User: What surface does this nanobody cover on its target, a bacterial Imm33 domain-containing immunity protein?

Target: MGLGASIVSNNILRNKANIKWIFREDSVDELDNGWRFFSKIDTEEYLSHSENMSVCDWSTIVEIESAVLSIFNVPIGTELILIYEGEKKYFLDSNTGEKIF

Starting nanobody: EVQLVESGGGVVQPGRSLRLSCAASGFVFKYKVLHWVRQAPGKGLEWIGNIITDGTTDYNPSLKSLVTISRDDSTNTLYLQMNSLRAEDTAIYYCARSRPFSDYADYWGKGTLVTVSS

In silico complex, binder last:
């Protein structure tokens, strides 16, 4: 309800793998916040099937990975990779190579 | 700025091989999917294939036996190896990039012309 809904890989929702690939895209309807979350283990073939993805409220994504709180305001078109280094996490902009957050 | 610059085109005899290169700059090459696409004179665009971030390739079934796509992430270079060239392989060859898991390319090179002629 509040901050809209995102598309997320079922590998993330089923706790099979961590979030890795993050995209902020144009919304397809009023409820879509434009965020897309894909996992470390996702393949092009896996994600070519819509049944392997789900629509989730932003709050559900935050419960899975609280680091996403820091990227809420990035602009449409942003492409990020979530990097895990031991107990630390940061986002890398995959277009510029800059560390973000 | 993002740039994709194809090279290696030219006139080649039928039956020969040719290797095209695509030099990339202005983005983090290793995080992108790369494609080869061609357009023969008077024809539409024909997708040749792609290579994803882990090096896995996918090819147009009609061209699969004739082409090989590779990438060198240390030099930001995409390659297309073409074998047993035929007159119908005459075309402008483009490289293109896309994000992982995308249905379409977001940047294209200007292309390099390959003419297969005796």
């Amino acid at each position: 309800m509040g901050l809209g809904a995102s598309i997320v890989s079922n590998n993330i929702l089923r706790n099979k793998a961590n979030i890795k690939w993050i995209f902020r895209e144009d919304s397809v309807d009023e409820l879509d916040n434009g965020w897309r979350f894909f996992s470390k283990i996702d393949t092009e073939e896996y994600l070519s099937h819509s049944e392997n993805m789900s629509v989730c409220d932003w709050s559900t994504i935050v419960e899975i990975e609280s680091a996403v709180l820091s990227i809420f305001n990035v602009p449409i078109g942003t492409e990020l990779i979530l990097i895990y280094e031991g107990e630390k996490k940061y986002f890398l902009d995959s277009n510029t190579g800059e560390k973000i957050f | 700025e993002v740039q994709l610059v194809e090279s290696g085109g030219g006139v080649v005899q039928p039956g020969r091989s040719l290797r095209l290169s695509c030099a990339a700059s202005g983005f983090v090459f290793k995080y992108k999917v790369l494609h080869w696409v061609r357009q023969a004179p008077g024809k539409g665009l024909e997708w040749i294939g792609n290579i994803i971030t882990d090096g896995t390739t996918d090819y147009n079934p009609s061209l699969k036996s004739l082409v090989t796509i590779s990438r060198d992430d240390s030099t930001n270079t995409l390659y297309l190896q073409m074998n047993s060239l035929r007159a119908e392989d005459t075309a402008i060859y483009y490289c293109a990039r896309s994000r992982p898991f995308s249905d379409y390319a977001d940047y294209w090179g200007k292309g390099t012309l390959v003419t297969v002629s005796s």

Reply: It covers target strands bearing W21, F23, F38, E79, I81 and L92, loops bearing E25, S94 and N95, and the helical residues E44 and L47. Numbering runs sequentially along each chain, without an antibody scheme. All structures and binding outcomes here are computational estimates, not measurements.

User: What happens with Y to T at position 31 and K to T at position 32 of the binder?

Reply: The predicted effect is strongly negative. In CDR1, Y31 rests against target W21, I81, L92 and S94, while K32 forms a salt bridge with E79 and a hydrogen bond with N95. With short, neutral threonines, the binder cannot be placed reliably. Either substitution could be responsible.

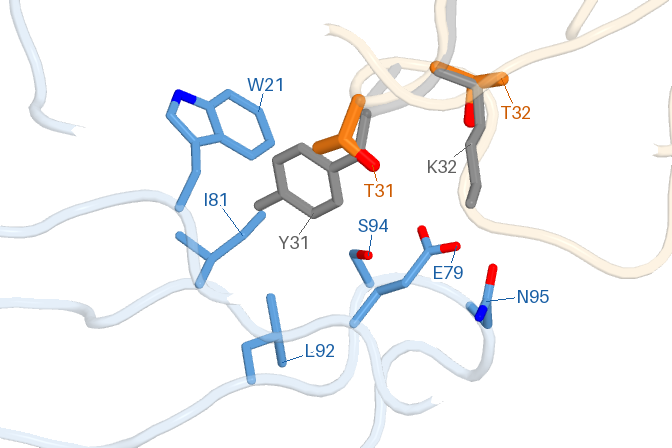
Y to T at position 31 and K to T at position 32, overlaid on the earlier pose, with old side chains gray, new ones orange and target residues, including W21 and E79, blue. In every panel, a dashed line is a polar contact in that particular model; the text follows the consensus of the predictions, so the two can differ.

User: And V to Q at position 28?

Reply: The modelled interface improves, making this the best design so far. In CDR1, V28 touches only target S94. Glutamine also reaches G97, and its backbone hydrogen-bonds to that of S94. This apparently outweighs lost contacts between binder Y31 and target S94, and binder I52 and target E44.

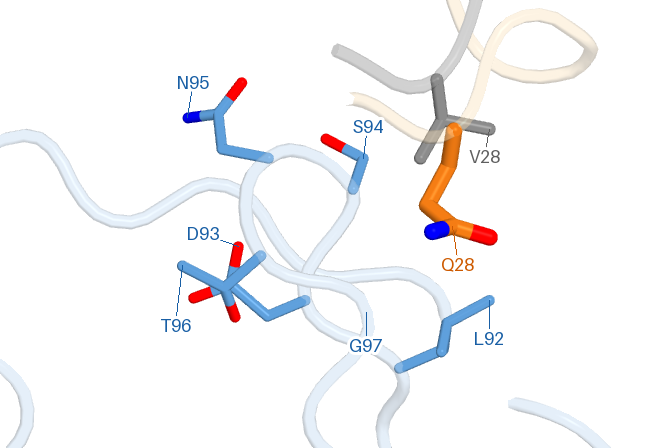
V to Q at position 28, beside target S94 and G97.

User: Keeping Q28, what about K to L at position 32 with R to I at position 99?

Reply: The modelled interface deteriorates sharply. R99, in CDR3, lies against target F23 and E79 and pairs with E25. Hydrophobic replacements can form neither that salt bridge nor the one from binder K32, which may explain why no dependable arrangement emerges.

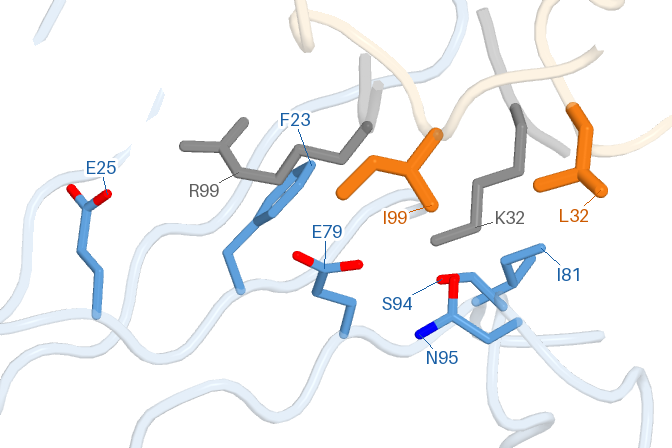
K to L at position 32 and R to I at position 99, near target E25 and E79.

User: Suppose K to L at position 32 comes with D to N at position 106?

Reply: Again the predicted effect is strongly negative, with placement uncertain. D106, in CDR3, sits near the like-charged target E79. Any relief from neutralizing it seems too small to offset losing the lysine.

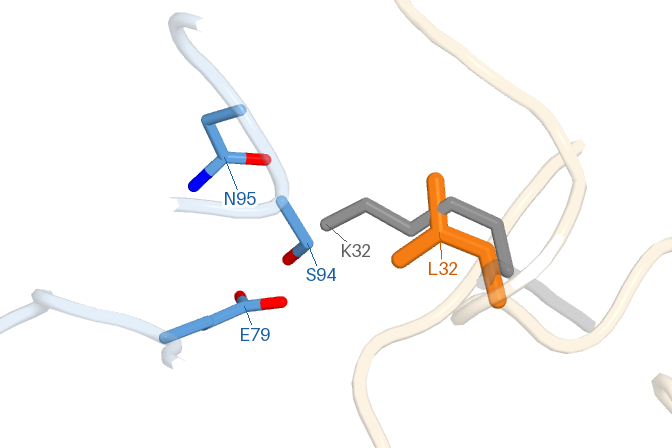
K to L at position 32, overlaid on the earlier pose near target E79.

User: How about Q to D at position 28 and Y to H at position 31?

Reply: The modelled interface deteriorates. D28 keeps the backbone bond to target S94 and trades G97 for L92, while the smaller H31 retains W21 and I81 but loses L92. Reduced packing or added charge could be the cost.

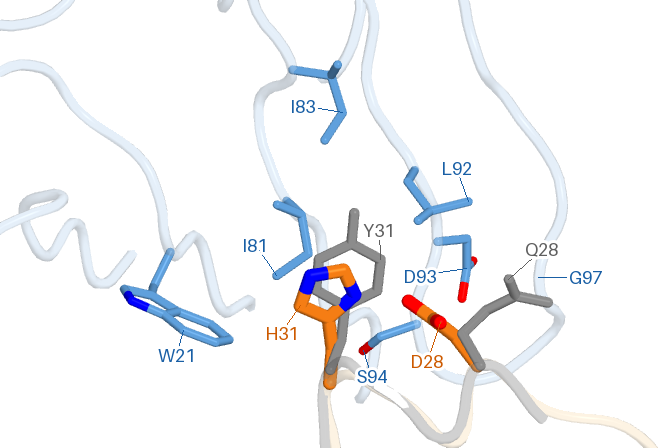
Q to D at position 28 and Y to H at position 31, around target I81, L92 and S94.

User: What of Q to I at position 28 with F to G at position 101?

Reply: This pair has a large negative predicted effect. F101, in CDR3, nestles among target W21, F38, D42, T43, E44 and L47. Glycine leaves nothing to fill that pocket, a plausible reason the binder finds no clear position, though position 28 changes too.

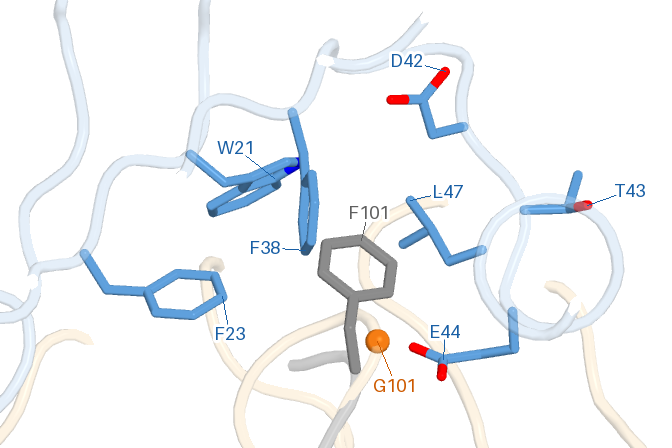
F to G at position 101, among target W21, F38 and L47.

User: And K to Y at position 32 alone?

Reply: The modelled interface deteriorates severely, leaving no trustworthy geometry. Lysine pairs with target E79 and hydrogen-bonds to S94 and N95. Tyrosine can donate a hydrogen bond but is bulky and neutral, suggesting that this site favors a flexible, positive side chain.

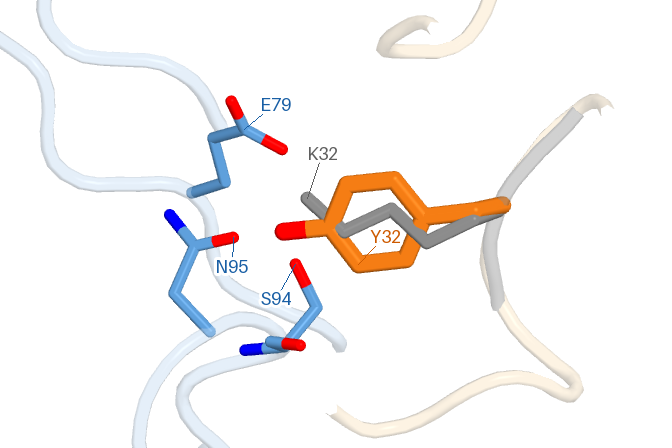
K to Y at position 32, overlaid on the earlier pose near target E79, S94 and N95.

User: What does R to H at position 97 do?

Reply: Its predicted effect is negative. R97, in CDR3, hydrogen-bonds to target N95, whereas histidine makes no lasting contact, probably because it is too short.

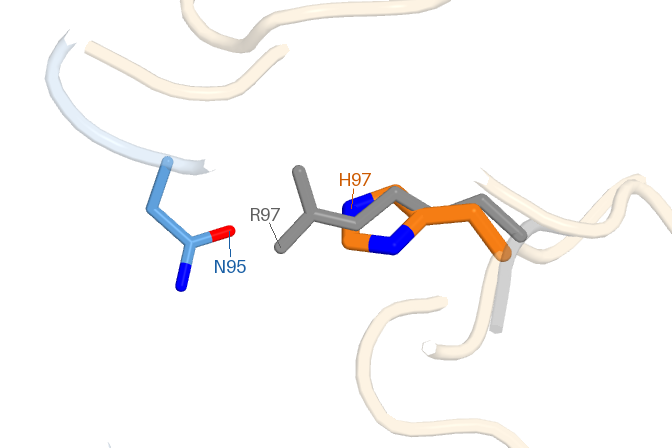
R to H at position 97, beside target N95.

User: How about R to I at position 99 with S to G at position 102?

Reply: The modelled interface deteriorates greatly, and the binder's placement is unresolved. S102, in CDR3, only grazes target E44, so losing the arginine's salt bridge to E25 is the likelier cause, although glycine might also loosen the loop.

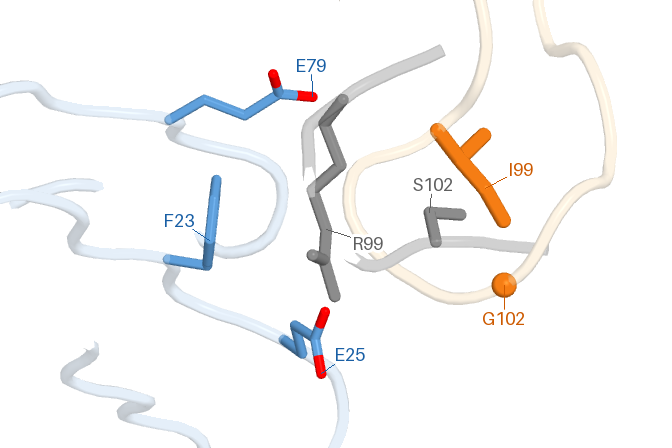
R to I at position 99 and S to G at position 102, overlaid on the earlier pose near target F23, E25 and E79.

User: And R to Y at position 97?

Reply: The predicted effect is strongly negative, with no reliable complex. A rigid ring may fit poorly where arginine extends toward target N95, though that hydrogen bond alone does not explain why tyrosine fares worse than histidine.

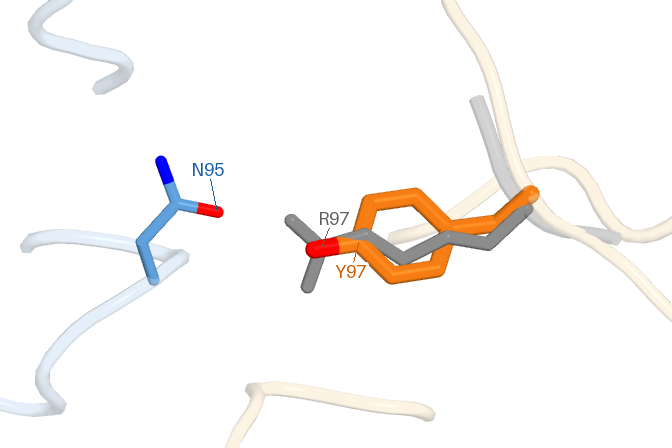
R to Y at position 97, overlaid on the earlier pose near target N95.

User: What follows from F to R at position 101?

Reply: This substitution alone has a large negative predicted effect, and the binder has no well-defined position. Phenylalanine sets its ring against target W21, F38 and L47. Arginine is also large, but burying its charge among those nonpolar side chains is probably costly, even with the acidic D42 and E44 nearby.

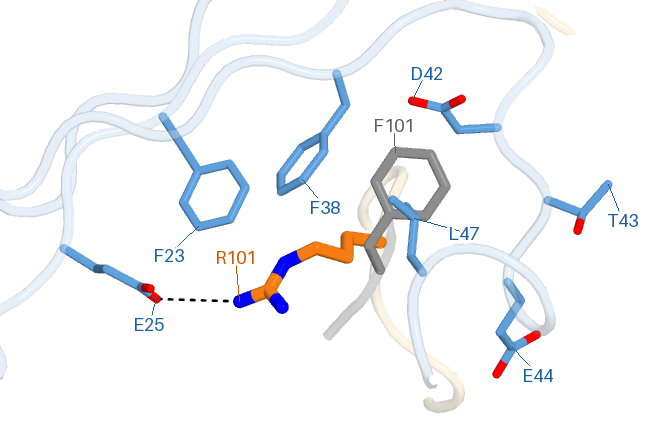
F to R at position 101, among target F38, D42, E44 and L47.

User: What about Y to R at position 31 with R to H at position 97?

Reply: The modelled interface deteriorates sharply, and no convincing fit appears. Binder H97 is already unfavorable alone. Putting a charge where tyrosine meets the hydrophobic target residues W21, I81 and L92 probably compounds the loss.

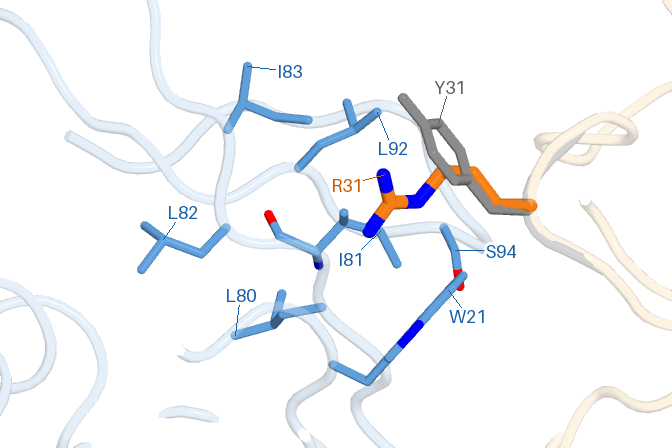
Y to R at position 31, overlaid on the earlier pose near target W21, I81 and L92.

User: And Q to L at position 28?

Reply: The predicted effect is positive, and this becomes the best design so far. Leucine preserves the backbone hydrogen bond to target S94 and the packing against S94 and G97, and it also reaches L92. Aspartate touches L92 too, in a poorer design, so the benefit may lie in meeting it with a nonpolar side chain.

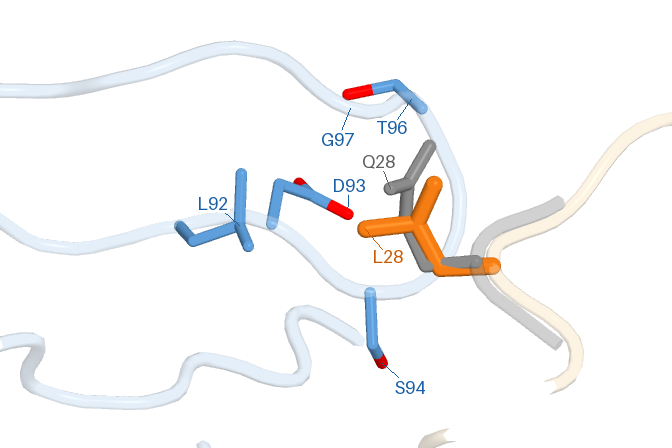
Q to L at position 28, beside target L92, S94 and G97.

User: With L28 in place, what about N to R at position 50 and A to L at position 105?

Reply: The modelled interface improves, so both substitutions join the best design so far. In CDR2, N50 makes no lasting contact, whereas arginine forms a salt bridge with target E44. Neither alanine nor leaine at position 105, in CDR3, consistently touches the target. Binder R97 also regains its hydrogen bond to target N95. This design alone cannot show which substitution helps.

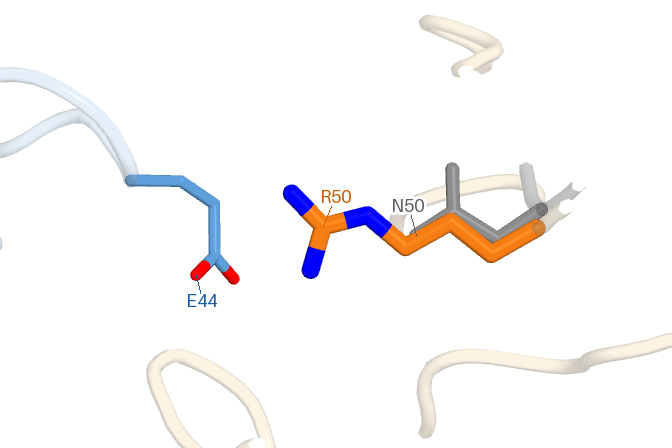
N to R at position 50, beside target E44.

User: What if L105 stays, with R to N at position 50?

Reply: The predicted effect is roughly neutral, and the best design so far keeps R50. The salt bridge to target E44 disappears at little cost, which points to binder L105 as the likelier source of the preceding gain. Its contacts do not explain why.

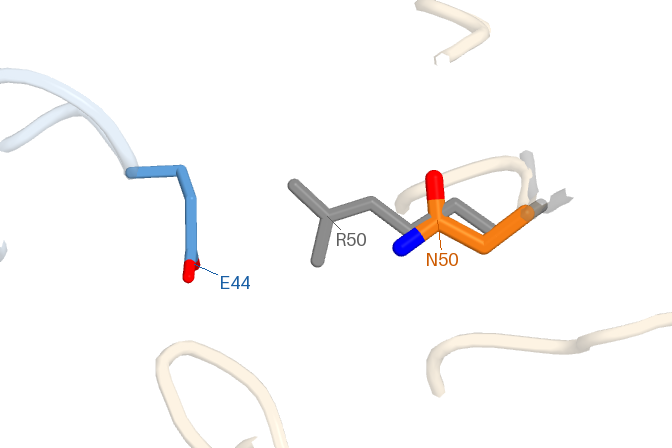
R to N at position 50, beside target E44.

User: And F to P at position 101?

Reply: The modelled interface deteriorates greatly. Proline still meets target W21, F38 and L47 and adds F23, but it loses T43 and E44, including the backbone hydrogen bond to E44. Its smaller ring and lack of a backbone amide hydrogen may both matter. Elsewhere, binder Y31 loses its packing against target W21, K32 its hydrogen bond to N95, and R50 its salt bridge to E44. New salt bridges from binder R97 and R99 to target E79, and a backbone hydrogen bond from binder D103 to target E44, do not compensate.

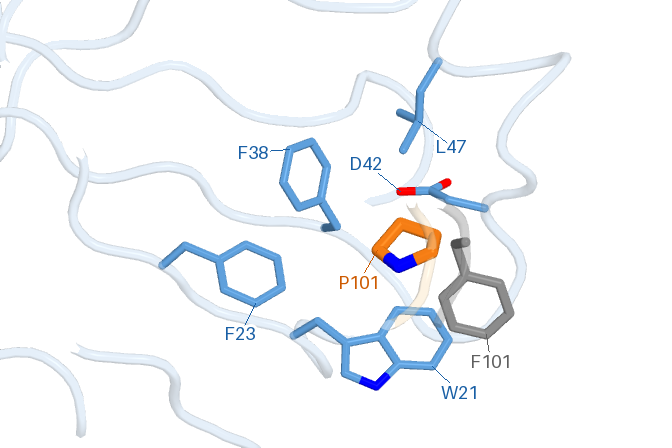
F to P at position 101, with the earlier binder overlaid on the new pose among target W21, F23, F38 and L47.

User: Which design ranks highest overall, and what does this target want from a binder?

Reply: The design carrying L28, R50 and L105 ranks highest, far above the start, and its interface is predicted with confidence.

Its sequence: EVQLVESGGGVVQPGRSLRLSCAASGFLFKYKVLHWVRQAPGKGLEWIGRIITDGTTDYNPSLKSLVTISRDDSTNTLYLQMNSLRAEDTAIYYCARSRPFSDYLDYWGKGTLVTVSS

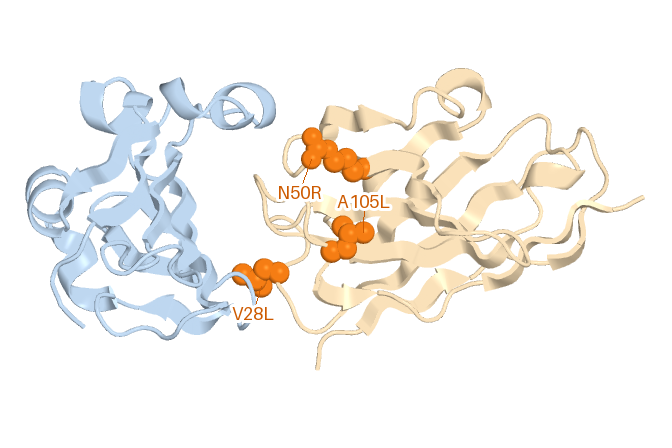
The whole final complex, with the target pale blue, the binder pale orange and the side chains that differ from the start as orange spheres.

The predictions favor aromatic packing flanked by positive charge. Binder F101 fills the pocket formed by target W21, F38 and L47, and binder K32 pairs with target E79 while hydrogen-bonding to S94 and N95. Binder R97 supplies a long hydrogen-bond donor for N95. Single substitutions support all three choices. Binder Y31, against target W21, I81 and L92, and binder R99, paired with target E25, also appear important, though they change only alongside other positions.

At binder position 28, leucine is favored over glutamine, and glutamine over valine. Leucine at 105 seems helpful without steady target contact, while the salt bridge from position 50 appears optional. The predictions argue against glycine, proline or arginine at 101, neutral replacements at 32 or 99, rings at 97, and smaller or charged side chains at 31.